Target, a bacterial aspartate ammonia-lyase: MELSKSQIGKCGEFLVQYRLLLCGIESAPMTTDTGVDLVAYSPKDGEARTIQVKTNHKAKPGGGSGKSALDWWLRKDSPAELVAFVDLSSEKVWLMTHSEVEQFAQQRSGSRLHLYMYTDPTARPRKKDRLSHQWEFNRFLLENYVHITFSIQAAIKTNQPAKFYKTGA

Starting design, an 83-residue minibinder: EEDVEELIEEHFDEFMEVLDETAKEKGLNAEEVKKGFSKAMKKLKKNGDGDPDDSESQIQFFLDEYDIDFEELMKEFKKKLKK

Structure prediction before any mutation:
């Protein structure tokens, strides 16, 4: 049985929500397609973040060499603060800020960023000073990175006043 | 959004000229790069499902193996098409 693109995308969203909850972070899906798939809330930080989820079912042979890789496209004007990249076959989730995707995407096409990760350890990209292999993105695995994304975003956003009014007045 | 595979096929000679120039500028063996690209495009036609995003991904993967920037290459390609 073959899953639809819509079913694959929903599976990715469920996996992200599951992994967020294992990290103590609540989340809810958006009602309509706004370019944001989830809103995540950290009770510990008192902050919310918007997440776009990009899902790949599995790695495919890529490039001229045919080495296995995962890839995802992100619009440069995506409204989400964070992007979750999902590989369903390995059930791995990487979480990156929008600006980190702009920094680390290996190729671009007009209004879009192209991020990829080689899963074949024998891949030998010519450019050595750039992240290319899946394991080079391990620091962005959701369980490693998510609490940092709430800390970074809290300094930029003050749309939750809980910190300001709680102190006993 | 444009279908990159279709555009390249419609103007294949012009694209291959730009690819040749770019490869030489980067110190690559231009004939090997062009041969590899032709092979990659043939595989796309055989294995493709007609999804422009999948075909563009494969083209960008090929170019990245040679450290060739897709956006810069397409800019030069489109410039040549205006002539």
């Amino acid at each position: 049985m073959e899953l639809s693109k819509s079913q694959i995308g929903k599976c990715g969203e469920f996996l992200v929500q599951y992994r967020l909850l294992l990290c103590g972070i609540e989340s809810a899906p958006m009602t309509t397609d706004t370019g944001v798939d989830l809103v995540a809330y950290s009770p510990k930080d008192g902050e919310a973040r918007t997440i776009q989820v990009k899902t790949n079912h599995k790695a495919k042979p890529g490039g001229g060499s045919g080495k296995s890789a995962l890839d995802w496209w992100l619009r440069k004007d995506s409204p989400a603060e964070l992007v979750a990249f999902v590989d369903l076959s390995s059930e791995k989730v990487w979480l990156m800020t929008h600006s980190e995707v702009e920094q680390f995407a290996q190729q671009r096409s007009g209004s879009r960023l192209h991020l990829y990760m080689y899963t074949d350890p024998t891949a030998r990209p010519r450019k050595k000073d750039r992240l290319s292999h899946q394991w080079e993105f391990n620091r962005f695995l959701l369980e490693n990175y998510v609490h940092i994304t709430f800390s970074i975003q809290a300094a930029i956003k003050t749309n939750q006043p809980a910190k300001f009014y709680k102190t006993g007045a | 959004e444009e279908d990159v595979e279709e555009l390249i096929e419609e103007h294949f000679d012009e694209f291959m000229e730009v690819l040749d120039e770019t490869a030489k500028e980067k110190g690559l063996n231009a004939e090997e790069v062009k041969k590899g690209f032709s092979k990659a495009m043939k595989k796309l036609k055989k294995n493709g499902d007609g999804d422009p995003d999948d075909s563009e991904s494969q083209i960008q993967f090929f170019l990245d193996e040679y450290d060739i920037d897709f956006e810069e290459l397409m800019k030069e390609f489109k410039k040549k098409l205006k002539k």

The site lay mostly on the target's strands, where W73, H114 and Y116 sat between a glycine-rich stretch (G62 to G64) and the segment from Q107 to S109. Basic residues, including K60, K76, R112 and R130, surrounded it. The binder approached through its acidic fourth helix, the following loop and the start of helix 5. All structures were modelled, and each gain, loss or retention of binding was computed rather than measured.

## Round 1: D69E

The binder's loop residue D69 grazed target Q107. Lengthening it to glutamate had a positive predicted effect, and the mutation was kept. E69 also brushed target K127, possibly a favorable approach of opposite charges, but such faint contacts explain little.

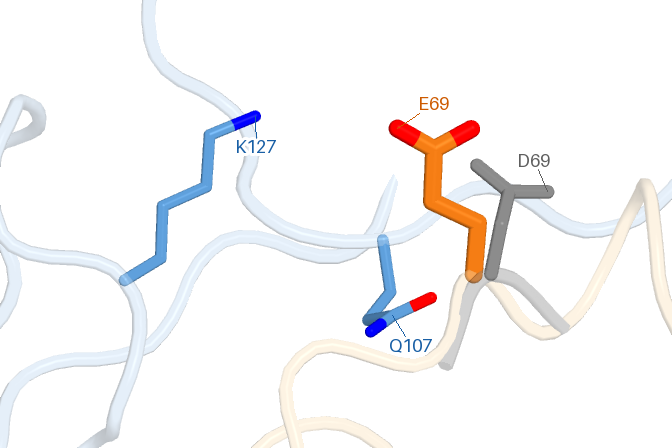
D69E near target Q107 and K127, with the old side chain gray, the new one orange and target residues blue. Throughout, dashed lines are the polar contacts of just the one model drawn; only those that persist from model to model count as bonds in the text.

## Round 2: F70L

F70, in binder helix 5, rested against target S109 and hydrogen-bonded through its backbone to Q107. The predicted effect of leucine was strongly negative. L70 kept the backbone bond but lost S109, and the salt bridge from binder E71 to target K76 disappeared. Contact with S109 may help seat this helix.

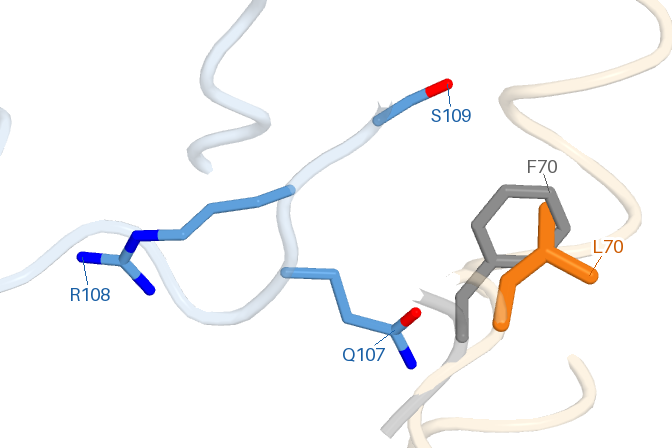
F70L with target Q107, R108 and S109.

## Round 3: D64L, Y66I, D67V, F70N

Binder D64 hydrogen-bonded to target Q107 and Y116 and paired with R130, while binder Y66, D67 and F70 lay against target R126, K127 and S109, respectively. Together the mutations had a strongly negative predicted effect. No reliable binding arrangement emerged. Removing acids beside a basic patch may have contributed.

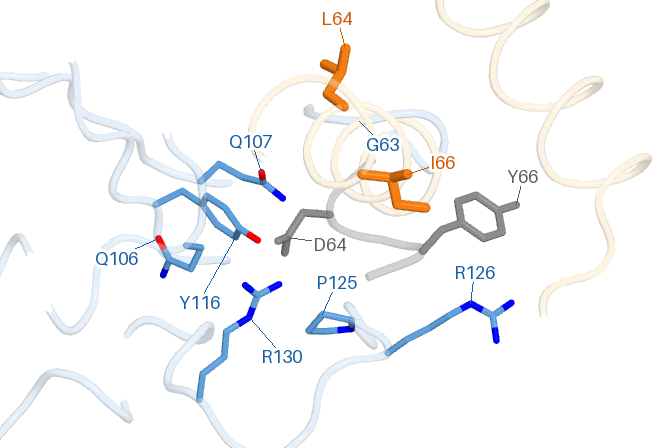
D64L and Y66I, overlaid on the earlier pose, near target Q107, Y116, R126 and R130.

## Round 4: Q58N

Binder Q58, in helix 4, hydrogen-bonded to the backbone of target P61 and G63. Shortening it was negative for predicted binding. N58 still bonded to G63 but no longer engaged P61 or G62, perhaps for lack of reach.

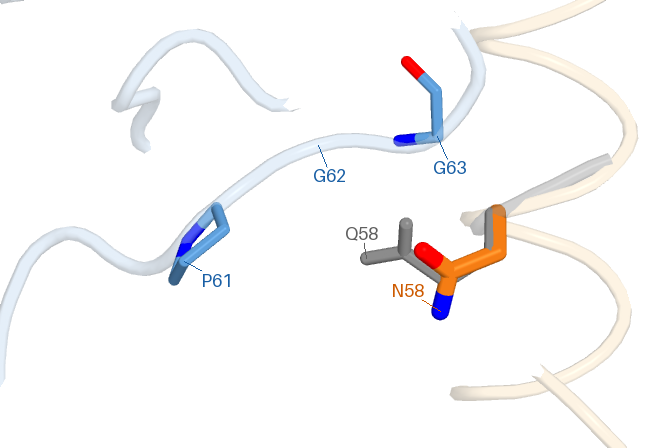
Q58N beside target P61, G62 and G63.

## Round 5: Q58Y, D64P, E65D, Y66E

Binder Q58 and E65 hydrogen-bonded along the target's P61 to S65 stretch, while binder D64 held target Q107, Y116 and R130, and binder Y66 met R126. The predicted effect was strongly negative. The complex could not be modelled with confidence. Proline may have distorted helix 4, though its share cannot be separated.

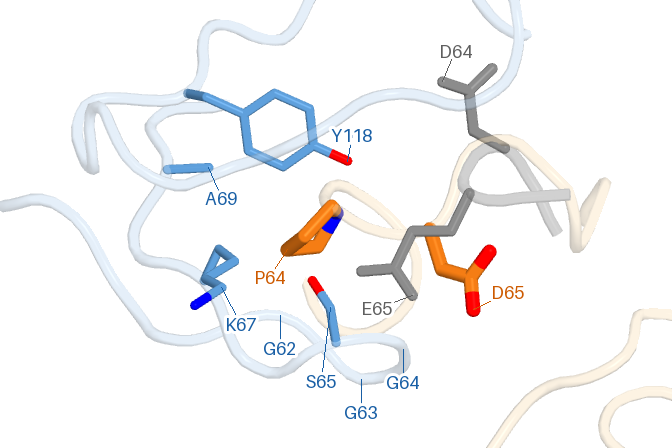
E65D and D64P, with target G62 to S65 and Y118.

## Round 6: Q60S

Binder Q60, in helix 4, sat against target W73, Q107 and H114, hydrogen-bonding to the histidine. Serine had a positive predicted effect and entered the working design. S60 retained W73 and the H114 bond. Binder S57 regained a bond to target W73 that had lapsed in round 1, and binder E71 formed a backbone bond with target R108. The smaller side chain probably let the surfaces settle closer.

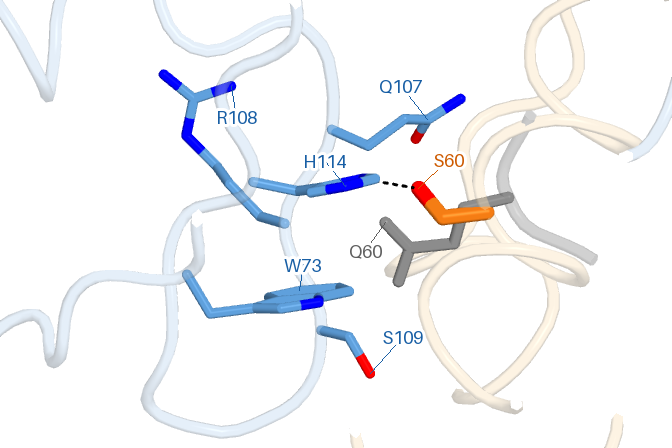
Q60S among target W73, Q107 and H114.

## Round 7: E56Y

Binder E56, in helix 4, lay on target W73, hydrogen-bonded to S109 and formed a salt bridge with R112. With tyrosine, the predicted effect was negative. Y56 leaned on W73 and R112 but made neither polar interaction, suggesting that ring packing could not replace the carboxylate.

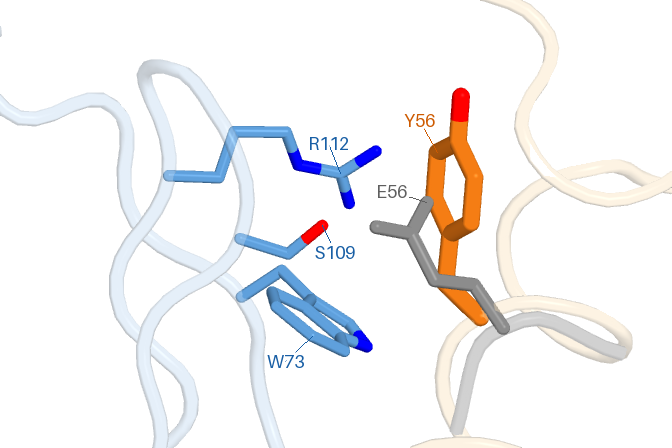
E56Y facing target W73, S109 and R112.

## Round 8: E1D

The binder's N-terminal E1 only skimmed target G110 and S111. Aspartate was neutral for predicted binding and was not adopted. D1 made no lasting contact, so little seemed to depend on this terminus.

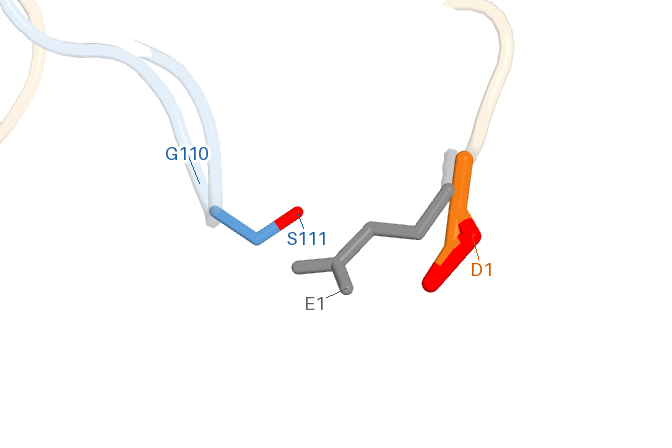
E1D near target G110 and S111.

## Round 9: D51T, Q58H, F61M, E69S

Binder D51 paired with target K5, and binder Q58 bonded to the backbone of target P61 and G63. Binder F61 covered target G62, G63, A69, D71, H114 and Y116, while binder E69 brushed Q107 and K127. The combined predicted effect was positive, and all four mutations were carried forward.

M61 lay on target G62, A69, Y116 and Y118, and binder S60 gained a backbone bond to target Q107. T51, H58 and S69 made only glancing contacts, so the K5 salt bridge and the hydrogen bonds from position 58 were dispensable in this combination. Flexible methionine may have fitted the surface better, but no single mutation can be credited.

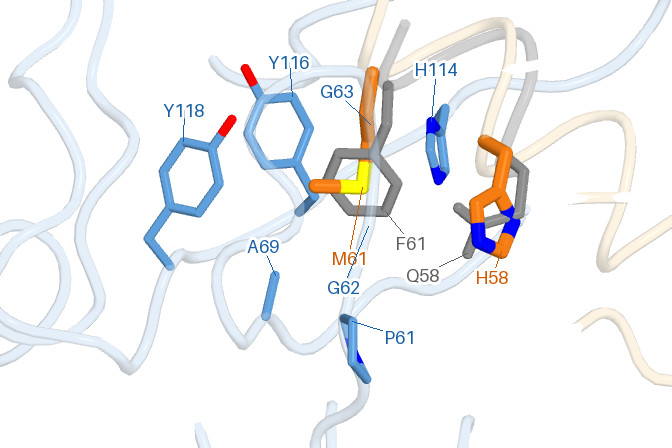
F61M and Q58H with target P61 to G63, A69, Y116 and Y118.

## Round 10: E1D

In the new working design, binder E1 had no persistent target contact. The predicted effect of aspartate was again neutral, and E1 stayed. D1 was equally detached.

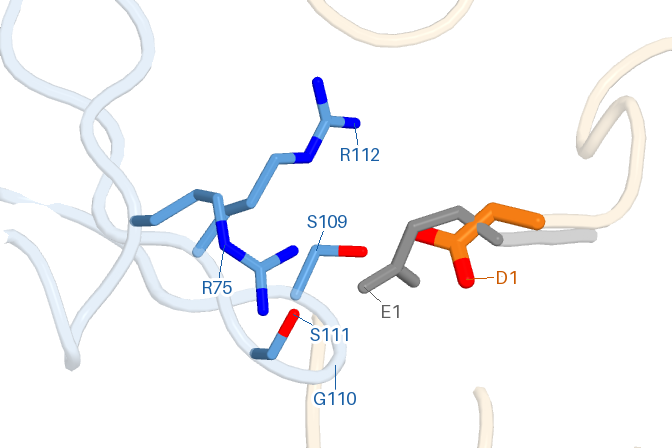
E1D with target S109 to R112.

## Round 11: S57L, S60D, F70Y, E71V

Binder S57 hydrogen-bonded to target D71 and W73, and binder S60 to Q107 and H114. Binder F70 met target Q107 and S109, while binder E71 held K76 and R108. The set proved strongly negative for predicted binding, leaving no dependable model of the complex. Crowding at the two serine positions and loss of the K76 salt bridge are possible causes.

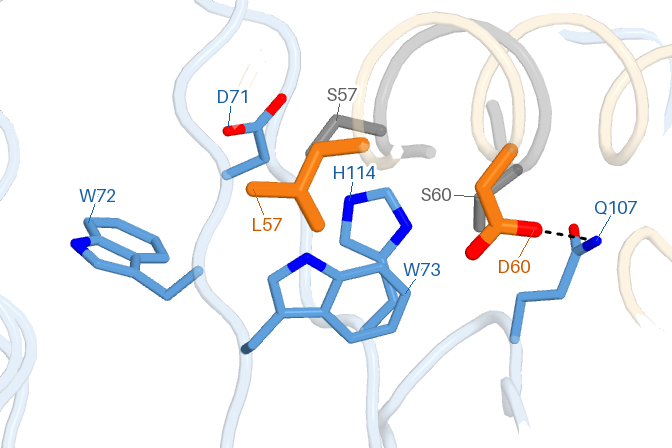
S60D and S57L near target D71, W73, Q107 and H114.

## Round 12: S57G, L63I, E65R, I68M

Binder S57 bonded to target D71 and W73, and binder E65 to G64, S65 and Y118. Binder L63 grazed target Q107, to which the backbone of binder I68 was bonded. The predicted effect was negative. I63 and M68 preserved their contacts, but G57 and R65 lost the original hydrogen bonds. R65 gained a backbone bond to target R126 while placing a like charge beside it. Lost bonds and repulsion may both have contributed.

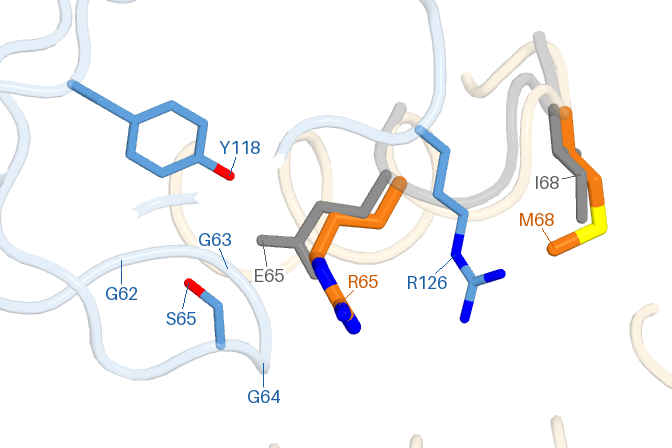
E65R and I68M, with target G62 to S65, Y118 and R126.

## Round 13: K82A

K82, at the end of binder helix 5, stayed clear of the target. Alanine had a neutral predicted effect and was not kept. A82 also lay outside the interface, which probably explains the tolerance.

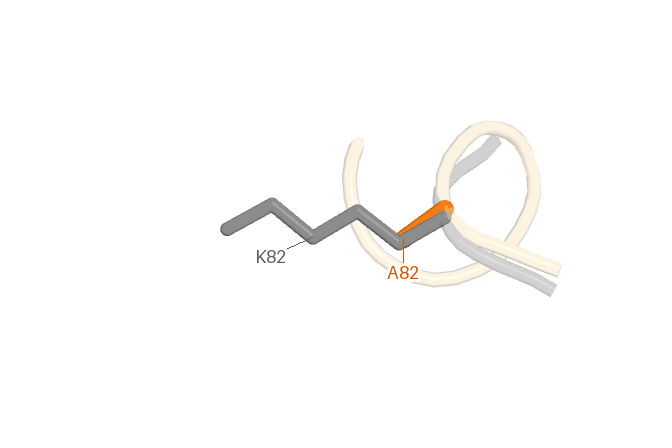
K82A, with no target residue close enough to draw.

## Round 14: E1V, S57D, L63Y, D64I

Binder E1 was free, S57 bonded to target D71 and W73, and binder L63 skimmed target Q107. Binder D64 now bonded to target Y116 and paired with both R126 and R130. The mutations were strongly negative for predicted binding, and no trustworthy placement resulted. An acid facing target D71 and removal of the arginines' partner were plausible liabilities, though neither was tested alone.

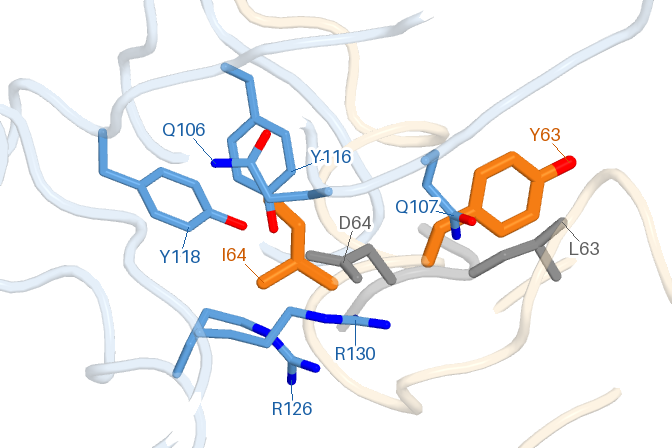
D64I and L63Y, overlaid on the earlier pose, near target Q107, Y116, R126 and R130.

## Round 15: F70Q

Binder F70 rested on target Q107 and S109, with its backbone bonded to Q107. For glutamine the predicted effect was neutral, and F70 remained. Q70 kept the backbone bond and hydrogen-bonded to S109. Set beside the leucine result, this suggested that engaging S109 mattered more than having a ring.

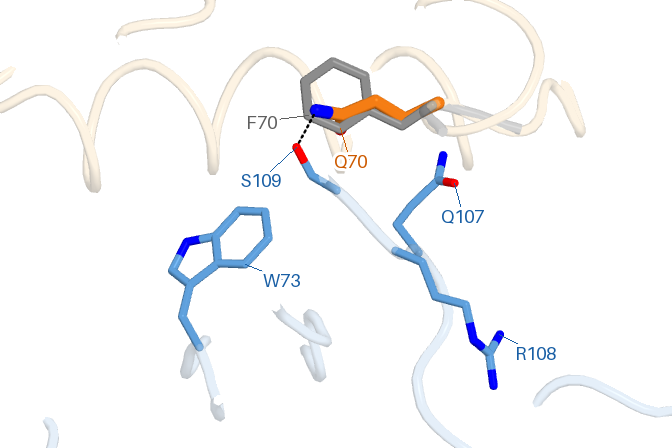
F70Q with target Q107, R108 and S109.

## Round 16: E56Y

Binder E56 still engaged target W73, S109 and R112. Tyrosine again had a negative predicted effect. Y56 touched only W73, and binder D64 and D67 lost their salt bridges to target R126. The loss common to both attempts, the polar links to S109 and R112, was the likeliest cause.

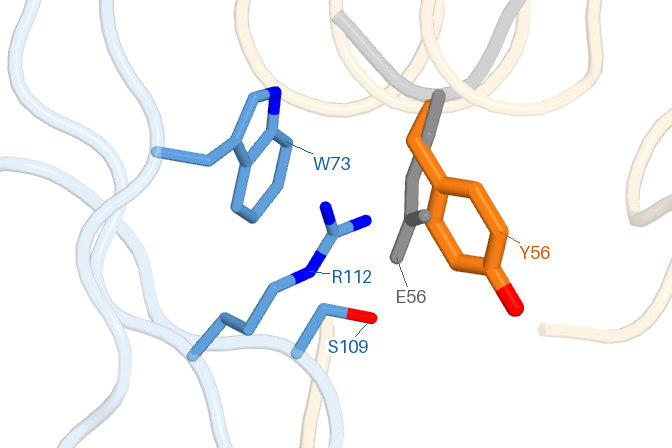
E56Y beside target W73, S109 and R112.

## Round 17: M61L

Binder M61 lay across target G62, A69, Y116 and Y118. Leucine left the predicted effect neutral, and methionine was retained. L61 kept only G62 and Y116, which may be the contacts that matter most here.

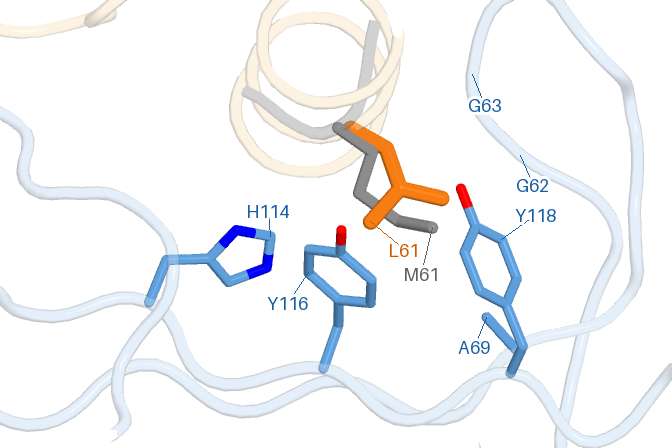
M61L near target G62, A69, Y116 and Y118.

## What the predictions favor

The best design came from round 9 and carried D51T, Q58H, Q60S, F61M and D69S relative to the start. Its predicted binding was far better than the starting design's, and its interface was modelled with confidence.

Final design: EEDVEELIEEHFDEFMEVLDETAKEKGLNAEEVKKGFSKAMKKLKKNGDGTPDDSESHISMFLDEYDISFEELMKEFKKKLKK

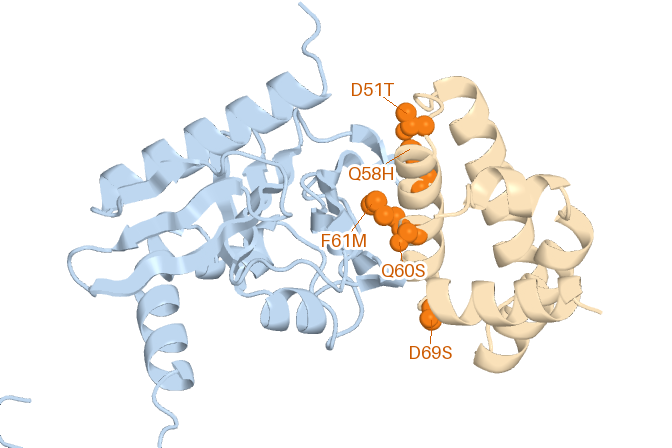
The final complex, with the target pale blue, the binder pale orange and side chains that differ from the start as orange spheres.

The predictions favor a binder whose helix 4 sets small polar side chains against the target's strands. Serine at binder position 60 suited target W73 and H114 better than glutamine, and serine at 57 bonded to target D71 and W73. Binder position 61 accepted methionine or leucine over target G62 and Y116. Position 70 needed a side chain that engaged target S109, as phenylalanine and glutamine did.

Around this center, the models favor acids facing the target's basic rim. Binder E56 had the clearest support, pairing with target R112 alongside binder D53. Binder D54 met target K60, binder D64 and D67 met R126 and R130, and binder E71 met K76, while binder E65 hydrogen-bonded to target S65 and Y118. These rest on modelled contacts or combined mutations, so their individual worth is less certain.

The predictions argue against tyrosine at binder position 56, asparagine at 58 and leucine at 70. More tentatively, they argue against replacing S57 or D64, or placing a positive charge at 65. The substitutions tried alone near the binder's termini made no appreciable difference.